The starting design was a 90-residue minibinder that lay with its second and third helices against a nucleotidyltransferase domain-containing protein from the TACK group of archaea. All structures and outcomes described here came from computation, and none was measured in an experiment.

Target sequence: MDKHIIMDALERRKIHDNLGSYLEKIKMLILKVDPKAEIYLFGSVAEKKHTYSSDVDILVVTKENKLKILNELVKEEFTNFFEIHIKKPEEIGWYKKMAKLIRIF

Starting binder sequence: MLSLEEFARQISRRYKLFSDDDQAALFAIFQKIAKAAAKDPGGRDSAARKFRRVLRQLSSDDDDDEETRADIQEVLQIFEKNRGGFRLEQ

Structure prediction before any mutation:
Amino acid sequence: MDKHIIMDALERRKIHDNLGSYLEKIKMLILKVDPKAEIYLFGSVAEKKHTYSSDVDILVVTKENKLKILNELVKEEFTNFFEIHIKKPEEIGWYKKMAKLIRIF
Amino acid sequence: MLSLEEFARQISRRYKLFSDDDQAALFAIFQKIAKAAAKDPGGRDSAARKFRRVLRQLSSDDDDDEETRADIQEVLQIFEKNRGGFRLEQ
Repeated sequence: MDKHIIMDALERRKIHDNLGSYLEKIKMLILKVDPKAEIYLFGSVAEKKHTYSSDVDILVVTKENKLKILNELVKEEFTNFFEIHIKKPEEIGWYKKMAKLIRIF
Repeated sequence: MLSLEEFARQISRRYKLFSDDDQAALFAIFQKIAKAAAKDPGGRDSAARKFRRVLRQLSSDDDDDEETRADIQEVLQIFEKNRGGFRLEQ
């Protein structure tokens, strides 16, 4: 048993209880690299099927190099609890067809 | 045992990151993850999640494949064995 399971559960709860604030932080990290990026919620949170144990699914649509986005995200510990998908505009066909996307801003 | 830099070069070759900018960016990401892990009591698990996320982003598709899962396992093994080189005390 990883003794950090309790710490992760507390942080995940904090994120879900304050989701708007954390989404704003993610927005600022991403827009630093690409001010024209589009950012969406999807998955269980967007479909209102989530639990506190769920990661928050984020789709980032950007023409910029995904490694530059990743470099900013890894600076912050809380981003570990988000499932972040970084895609170019031409790569999002599946998401538009199969997922409920809620644009964040 | 590979160093983190040697592993980053190996991953760069495997995922065809040919530009100097991409290779430098990947190594910088790995360095940030390792440095943060060295400072935190729970840093090993945080690092594992961050390495997993980075490797999944390098994959040619959205789903993990066997090669991506193997790379995730390899970097986790490198991090665990190098934990002695990343002292937990400051």

Binder helix 2 ran along a target helix, with I29 resting on the target's L67, L70, N71 and V74. Helix 3 was more polar: its R49, K50 and R56 formed salt bridges with target D8, E77 and E83, and its Q57 reached the target strand carrying I84 and I86. Each mutant was made from the running best, initially this design, and compared with it.

The first mutant combined A25K in helix 2 with R53A in helix 3. A25 had packed against target L67, and R53 had both hydrogen-bonded to and leaned on target T79. The pair was computed to be strongly unfavorable, and no reliable binding pose emerged. A charge beside a leucine and the loss of the arginine's bonds were both plausible causes.

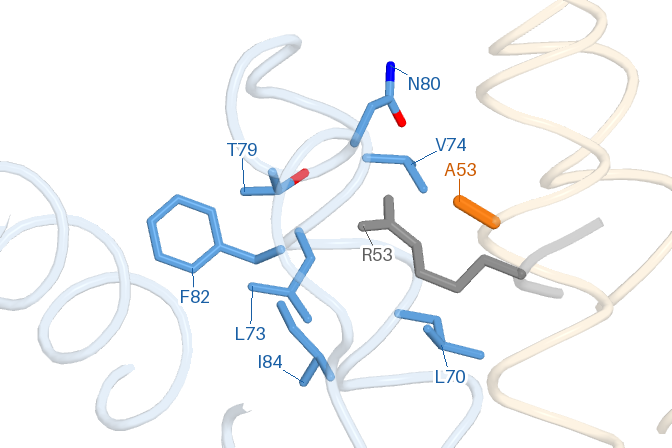
R53A near target T79, N80 and F82, with the old side chain in gray, the new one in orange and target residues in blue. The close-ups each come from a single predicted structure, whose polar contacts are dashed; a bond that most other predictions lack is treated as absent in the text.

D62N altered a binder loop residue that had hydrogen-bonded to target Y95. Computed to be highly unfavorable, it left the binder without a dependable placement. Asparagine is about the size of aspartate but neutral and a weaker acceptor, so the charge may have mattered, although one bond hardly explained so large an effect.

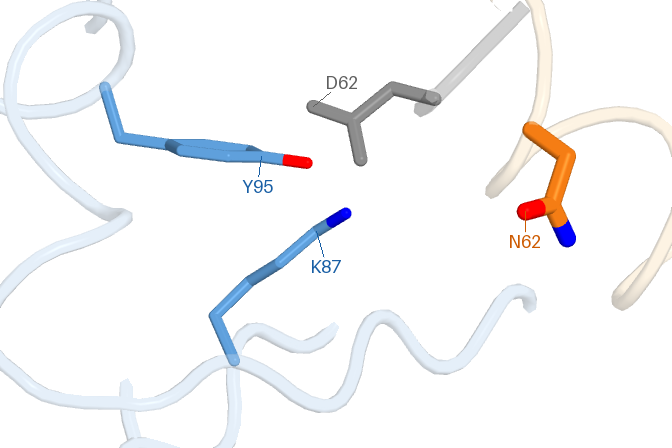
D62N, overlaid on the earlier design's pose, with target K87 and Y95.

In helix 2, L26W replaced a leucine that only grazed target L67. The computed effect was very unfavorable, with no trustworthy pose. The bulky indole probably did not fit, either at the interface or among the binder's own helices.

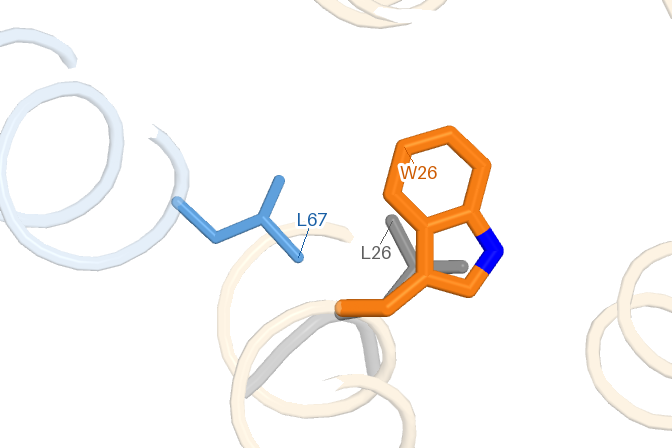
L26W beside target L67.

D22N was then combined with D62N. In helix 2, D22 had hydrogen-bonded to target N65 and packed on target L67, while D62 had bonded to target Y95. This mutant was computed to be strongly unfavorable and could not be placed with confidence. Since D62N had done the same alone, little could be learned about D22N.

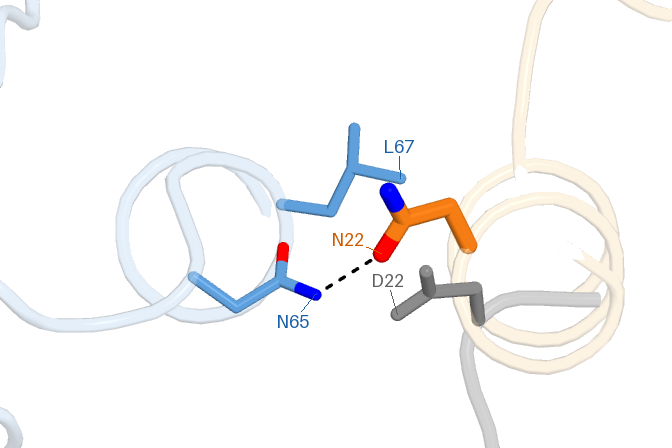
D22N with target N65 and L67.

Another mutant paired A25L with V54T. A25 had touched only L67 on the target, and V54, in helix 3, had brushed target L70. The combination was computed to be favorable and became the running best. L25 spread over target L67, K68 and N71, whereas T54 made no lasting contact. Binder R53 gained a hydrogen bond to the backbone of target N80 while loosening its hold on T79, and binder K50 lost its salt bridge. The leucine's larger nonpolar surface was a likely source of the gain, though neither mutation was tested alone.

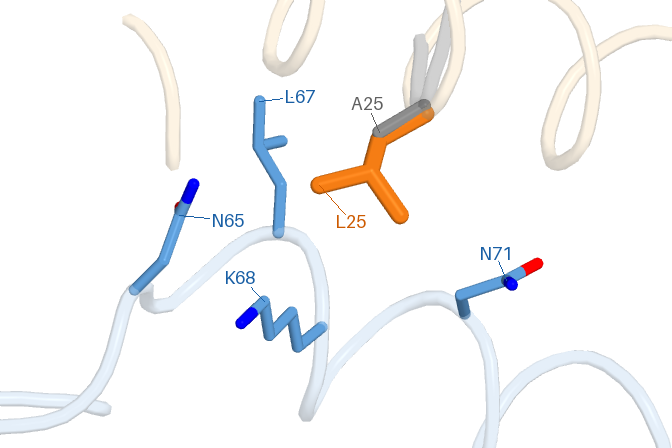
A25L with target N65, L67, K68 and N71.

K32P and Q57N came next. K32, in helix 2, had hydrogen-bonded to target N71 and lain across V74 and K75. Q57 had packed on target L70 and I86, with hydrogen bonds to K66 and the I84 backbone. The result was computed to be very unfavorable, and the pose shifted. P32 made no persistent contact, and N57 reached only target I84. Proline, lacking a backbone NH, may have distorted the helix, and asparagine may have been too short to span both target helix and strand.

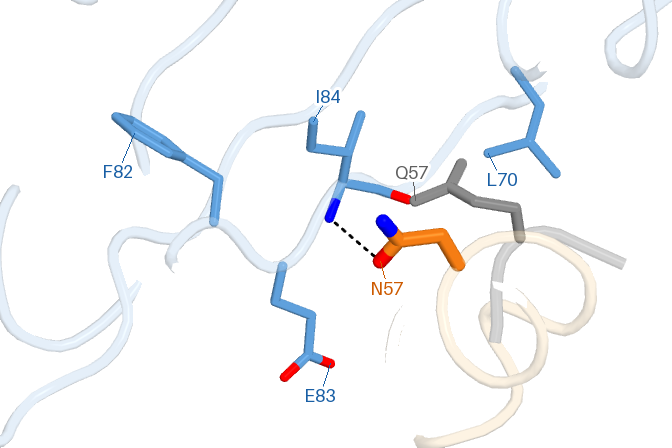
Q57N, with the old binder overlaid on the new pose, near target L70, F82, E83 and I84.

A36Q lengthened a helix 2 residue that had made no regular contact with the target. It was computed to be favorable and joined A25L and V54T in the running best. Q36 hydrogen-bonded to the backbone of target V74 and packed against target E77. Glutamine apparently had the reach and the amide to use a backbone group that alanine could not. The gain came even though binder S46 lost its bond to target N80, and binder D40 and R53 sat near like charges, target E77 and R12.

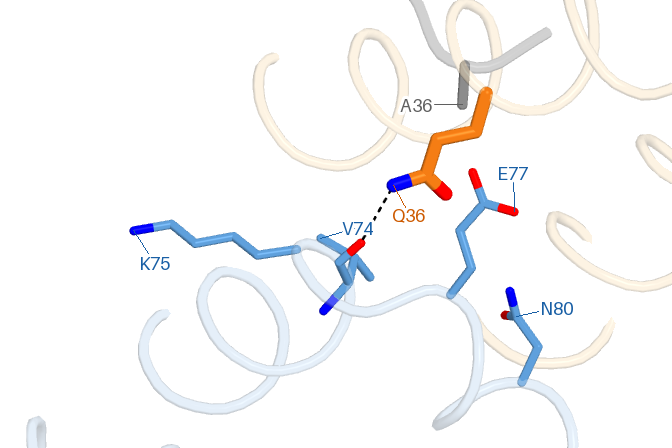
A36Q with target V74, K75, E77 and N80.

L17V was tried with Q57Y. The loop residue L17 had scarcely met target L67, while Q57 had packed on target L70 and bonded to K66 and the I84 backbone. Together they were computed to be markedly unfavorable. V17 had no stable contact. Y57 packed on target L70 and I84 and kept the I84 bond, but the K66 bond disappeared, as did one between binder D45 and target H4. The rigid ring may have suited this junction less than a flexible glutamine, though L17V could also have contributed.

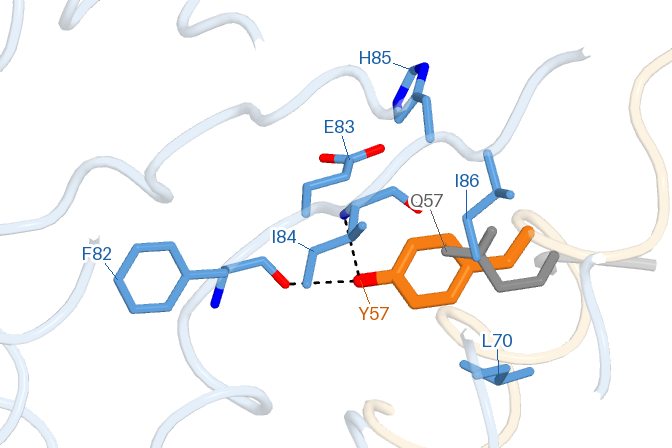
Q57Y with target L70, F82, I84 and I86.

D40K reversed the charge of a binder loop residue that had sat near the likewise negative target E77. The swap was computed to be unfavorable. K40 did form a salt bridge with E77, as did binder K50, but Q36 no longer packed on that glutamate and D45 lost its bond to target H4. Exposed salt bridges often gain little because water competes for both partners, and these perhaps failed to repay what was lost.

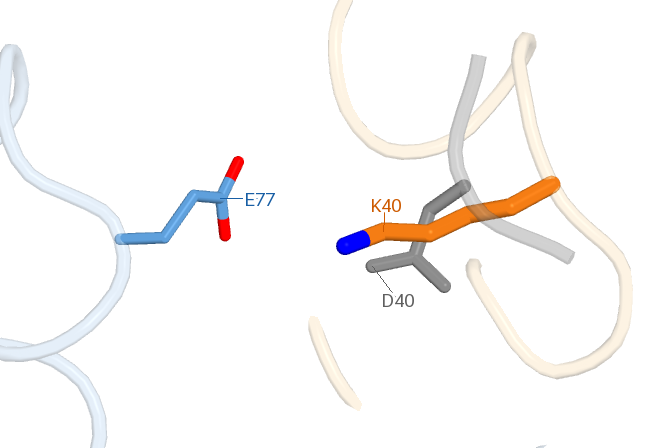
D40K with target E77.

I29L and L58P changed one residue in each contacting helix. I29 had packed on target L67, L70 and N71, and L58 had lightly touched target L67. The computed outcome was strongly unfavorable, with no credible pose. A proline in helix 3 was the obvious suspect, but leucine's different branching could also have spoiled the fit at position 29.

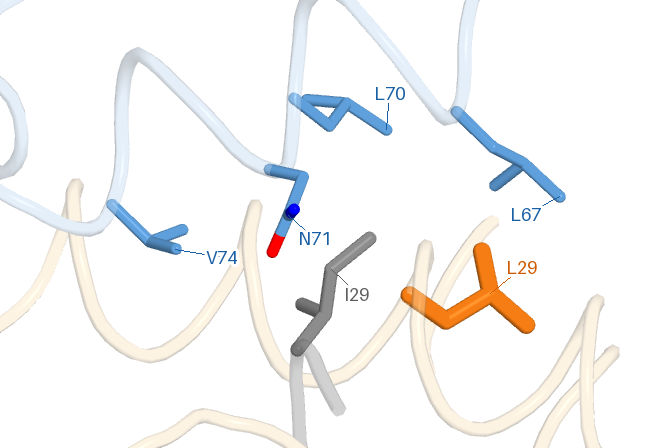
I29L, overlaid on the earlier design's pose, with target L67, L70, N71 and V74.

The following mutant carried L17F and K50P. L17 had been at the fringe of target L67, and K50, in helix 3, had rested on target N80. This pair was computed to be highly unfavorable. F17 found no steady partner, while P50 still packed on N80. Binder R49 came near the positive target R12, and D45 lost its bond to target H4. Strain from a proline within the helix may have disturbed these neighbors.

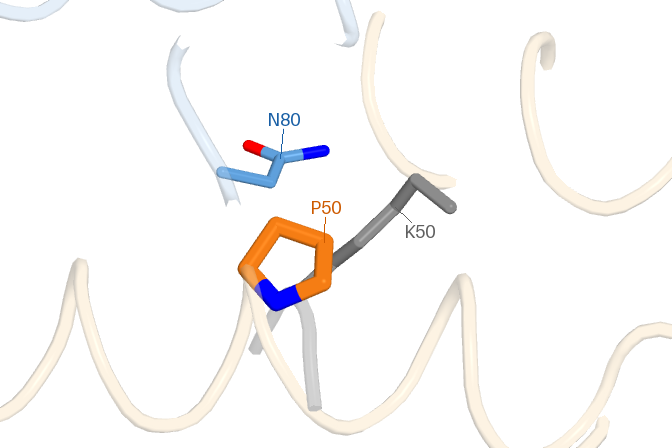
K50P beside target N80.

D22W and Q36Y put aromatic rings at two polar positions of helix 2. D22 had engaged target N65 and L67, and Q36 had engaged target V74 and E77. The mutant was computed to be very unfavorable and yielded no convincing pose. Either ring could have broken a hydrogen bond or crowded the target helix.

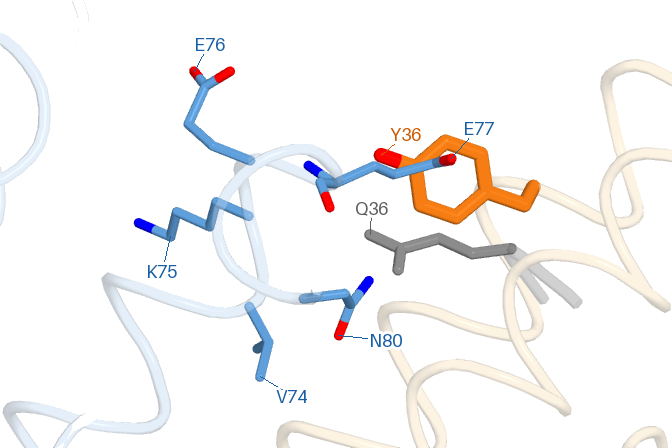
Q36Y, overlaid on the earlier design's pose, with target V74, K75, E77 and N80.

F30M changed a helix 2 residue that had no consistent target contact. Its computed effect was unfavorable. M30 also stayed clear of the target, and the changes elsewhere looked helpful, with binder S46 bonding to target N80 and Q57 packing on target I86. The contacts therefore did not explain the result; the phenylalanine may have supported the binder's own fold.

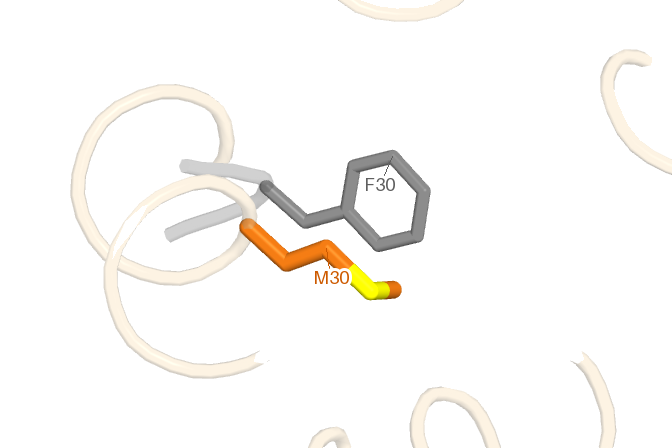
F30M, with no target residue close enough to be drawn.

I29S was combined with R49L. I29 had sat against target L67, L70 and N71, and R49 had paired with target D8. Computed to be strongly unfavorable, the mutant had no well-defined pose. A small polar serine could not cover the leucines, and leucine could not form a salt bridge, so either loss might have been responsible.

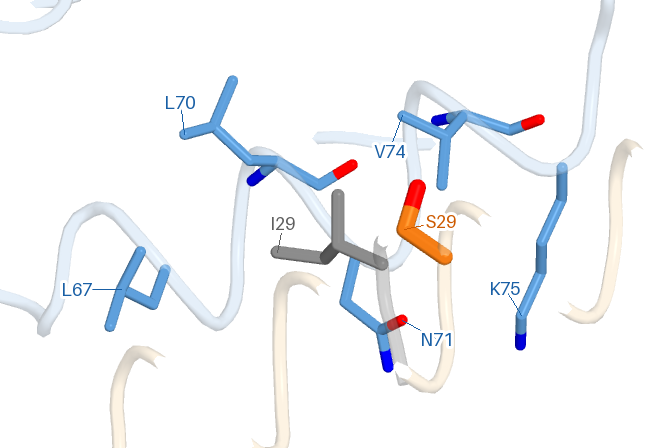
I29S, overlaid on the earlier design's pose, with target L67, L70, N71 and V74.

L17W and A28H enlarged two peripheral residues. L17 had skimmed target L67, and A28, in helix 2, had skimmed target N71. The pair was computed to be severely unfavorable, and the binder's placement became uncertain. There may have been too little room for a ring at one or both sites.

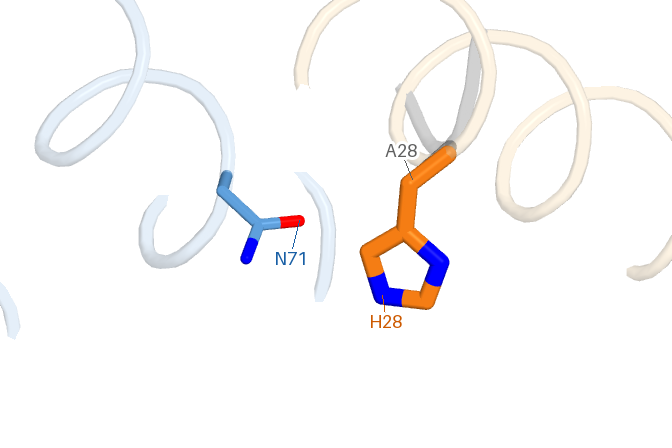
A28H beside target N71.

K32T was paired with T54V, which restored the original valine. K32 had packed on target V74 and K75, while T54 had made no lasting contact. This mutant was computed to be favorable and became the running best. T32 kept the packing on V74, V54 packed on target L70, and binder K50 regained its salt bridge with target E77. Removing a positive charge beside target K75 may have helped, as may returning a nonpolar group to L70, but their shares could not be separated.

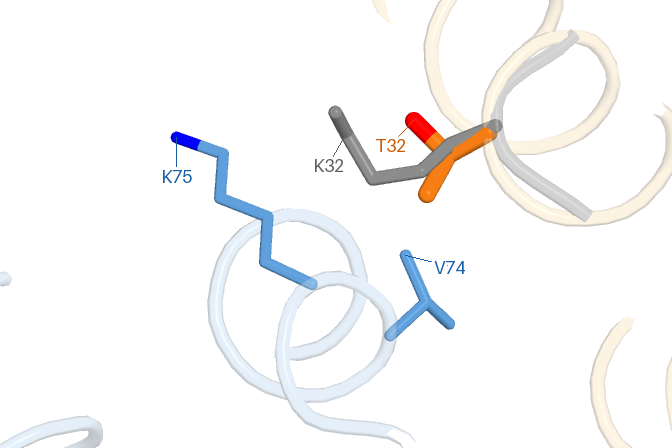
K32T with target V74 and K75.

That design was the best overall, differing from the start by A25L, K32T and A36Q. It was computed to be far more favorable than the starting design, and its interface was predicted with confidence.

Final binder sequence: MLSLEEFARQISRRYKLFSDDDQALLFAIFQTIAKQAAKDPGGRDSAARKFRRVLRQLSSDDDDDEETRADIQEVLQIFEKNRGGFRLEQ

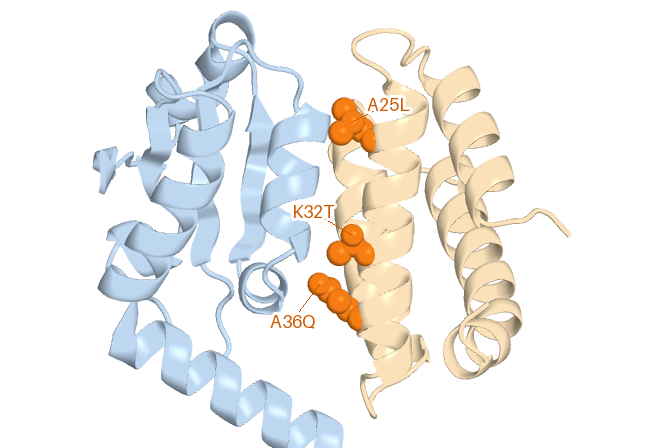
The whole final complex, with the target in pale blue, the binder in pale orange and the side chains that differ from the start as orange spheres.

For this target, the predictions favored a binder that covered the L67, L70 and V74 face with medium-sized side chains: leucine at binder position 25, isoleucine at 29, threonine at 32 and valine at 54. Around that patch they favored polar residues of suitable reach, with binder D22 bonding to target N65, Q36 to the V74 backbone, and Q57 to K66 and the I84 backbone. Binder R49 and K50 supplied positive partners for target D8 and E77, and R53 packed on target N80.

The predictions argued against tryptophan at binder position 26, asparagine for D62, methionine for F30 and lysine for D40, even though that lysine made a salt bridge. Mutants with helical prolines, new rings at the interface edge or replacements for I29 or Q57 also fared poorly, although each carried two mutations and the cause remained an inference.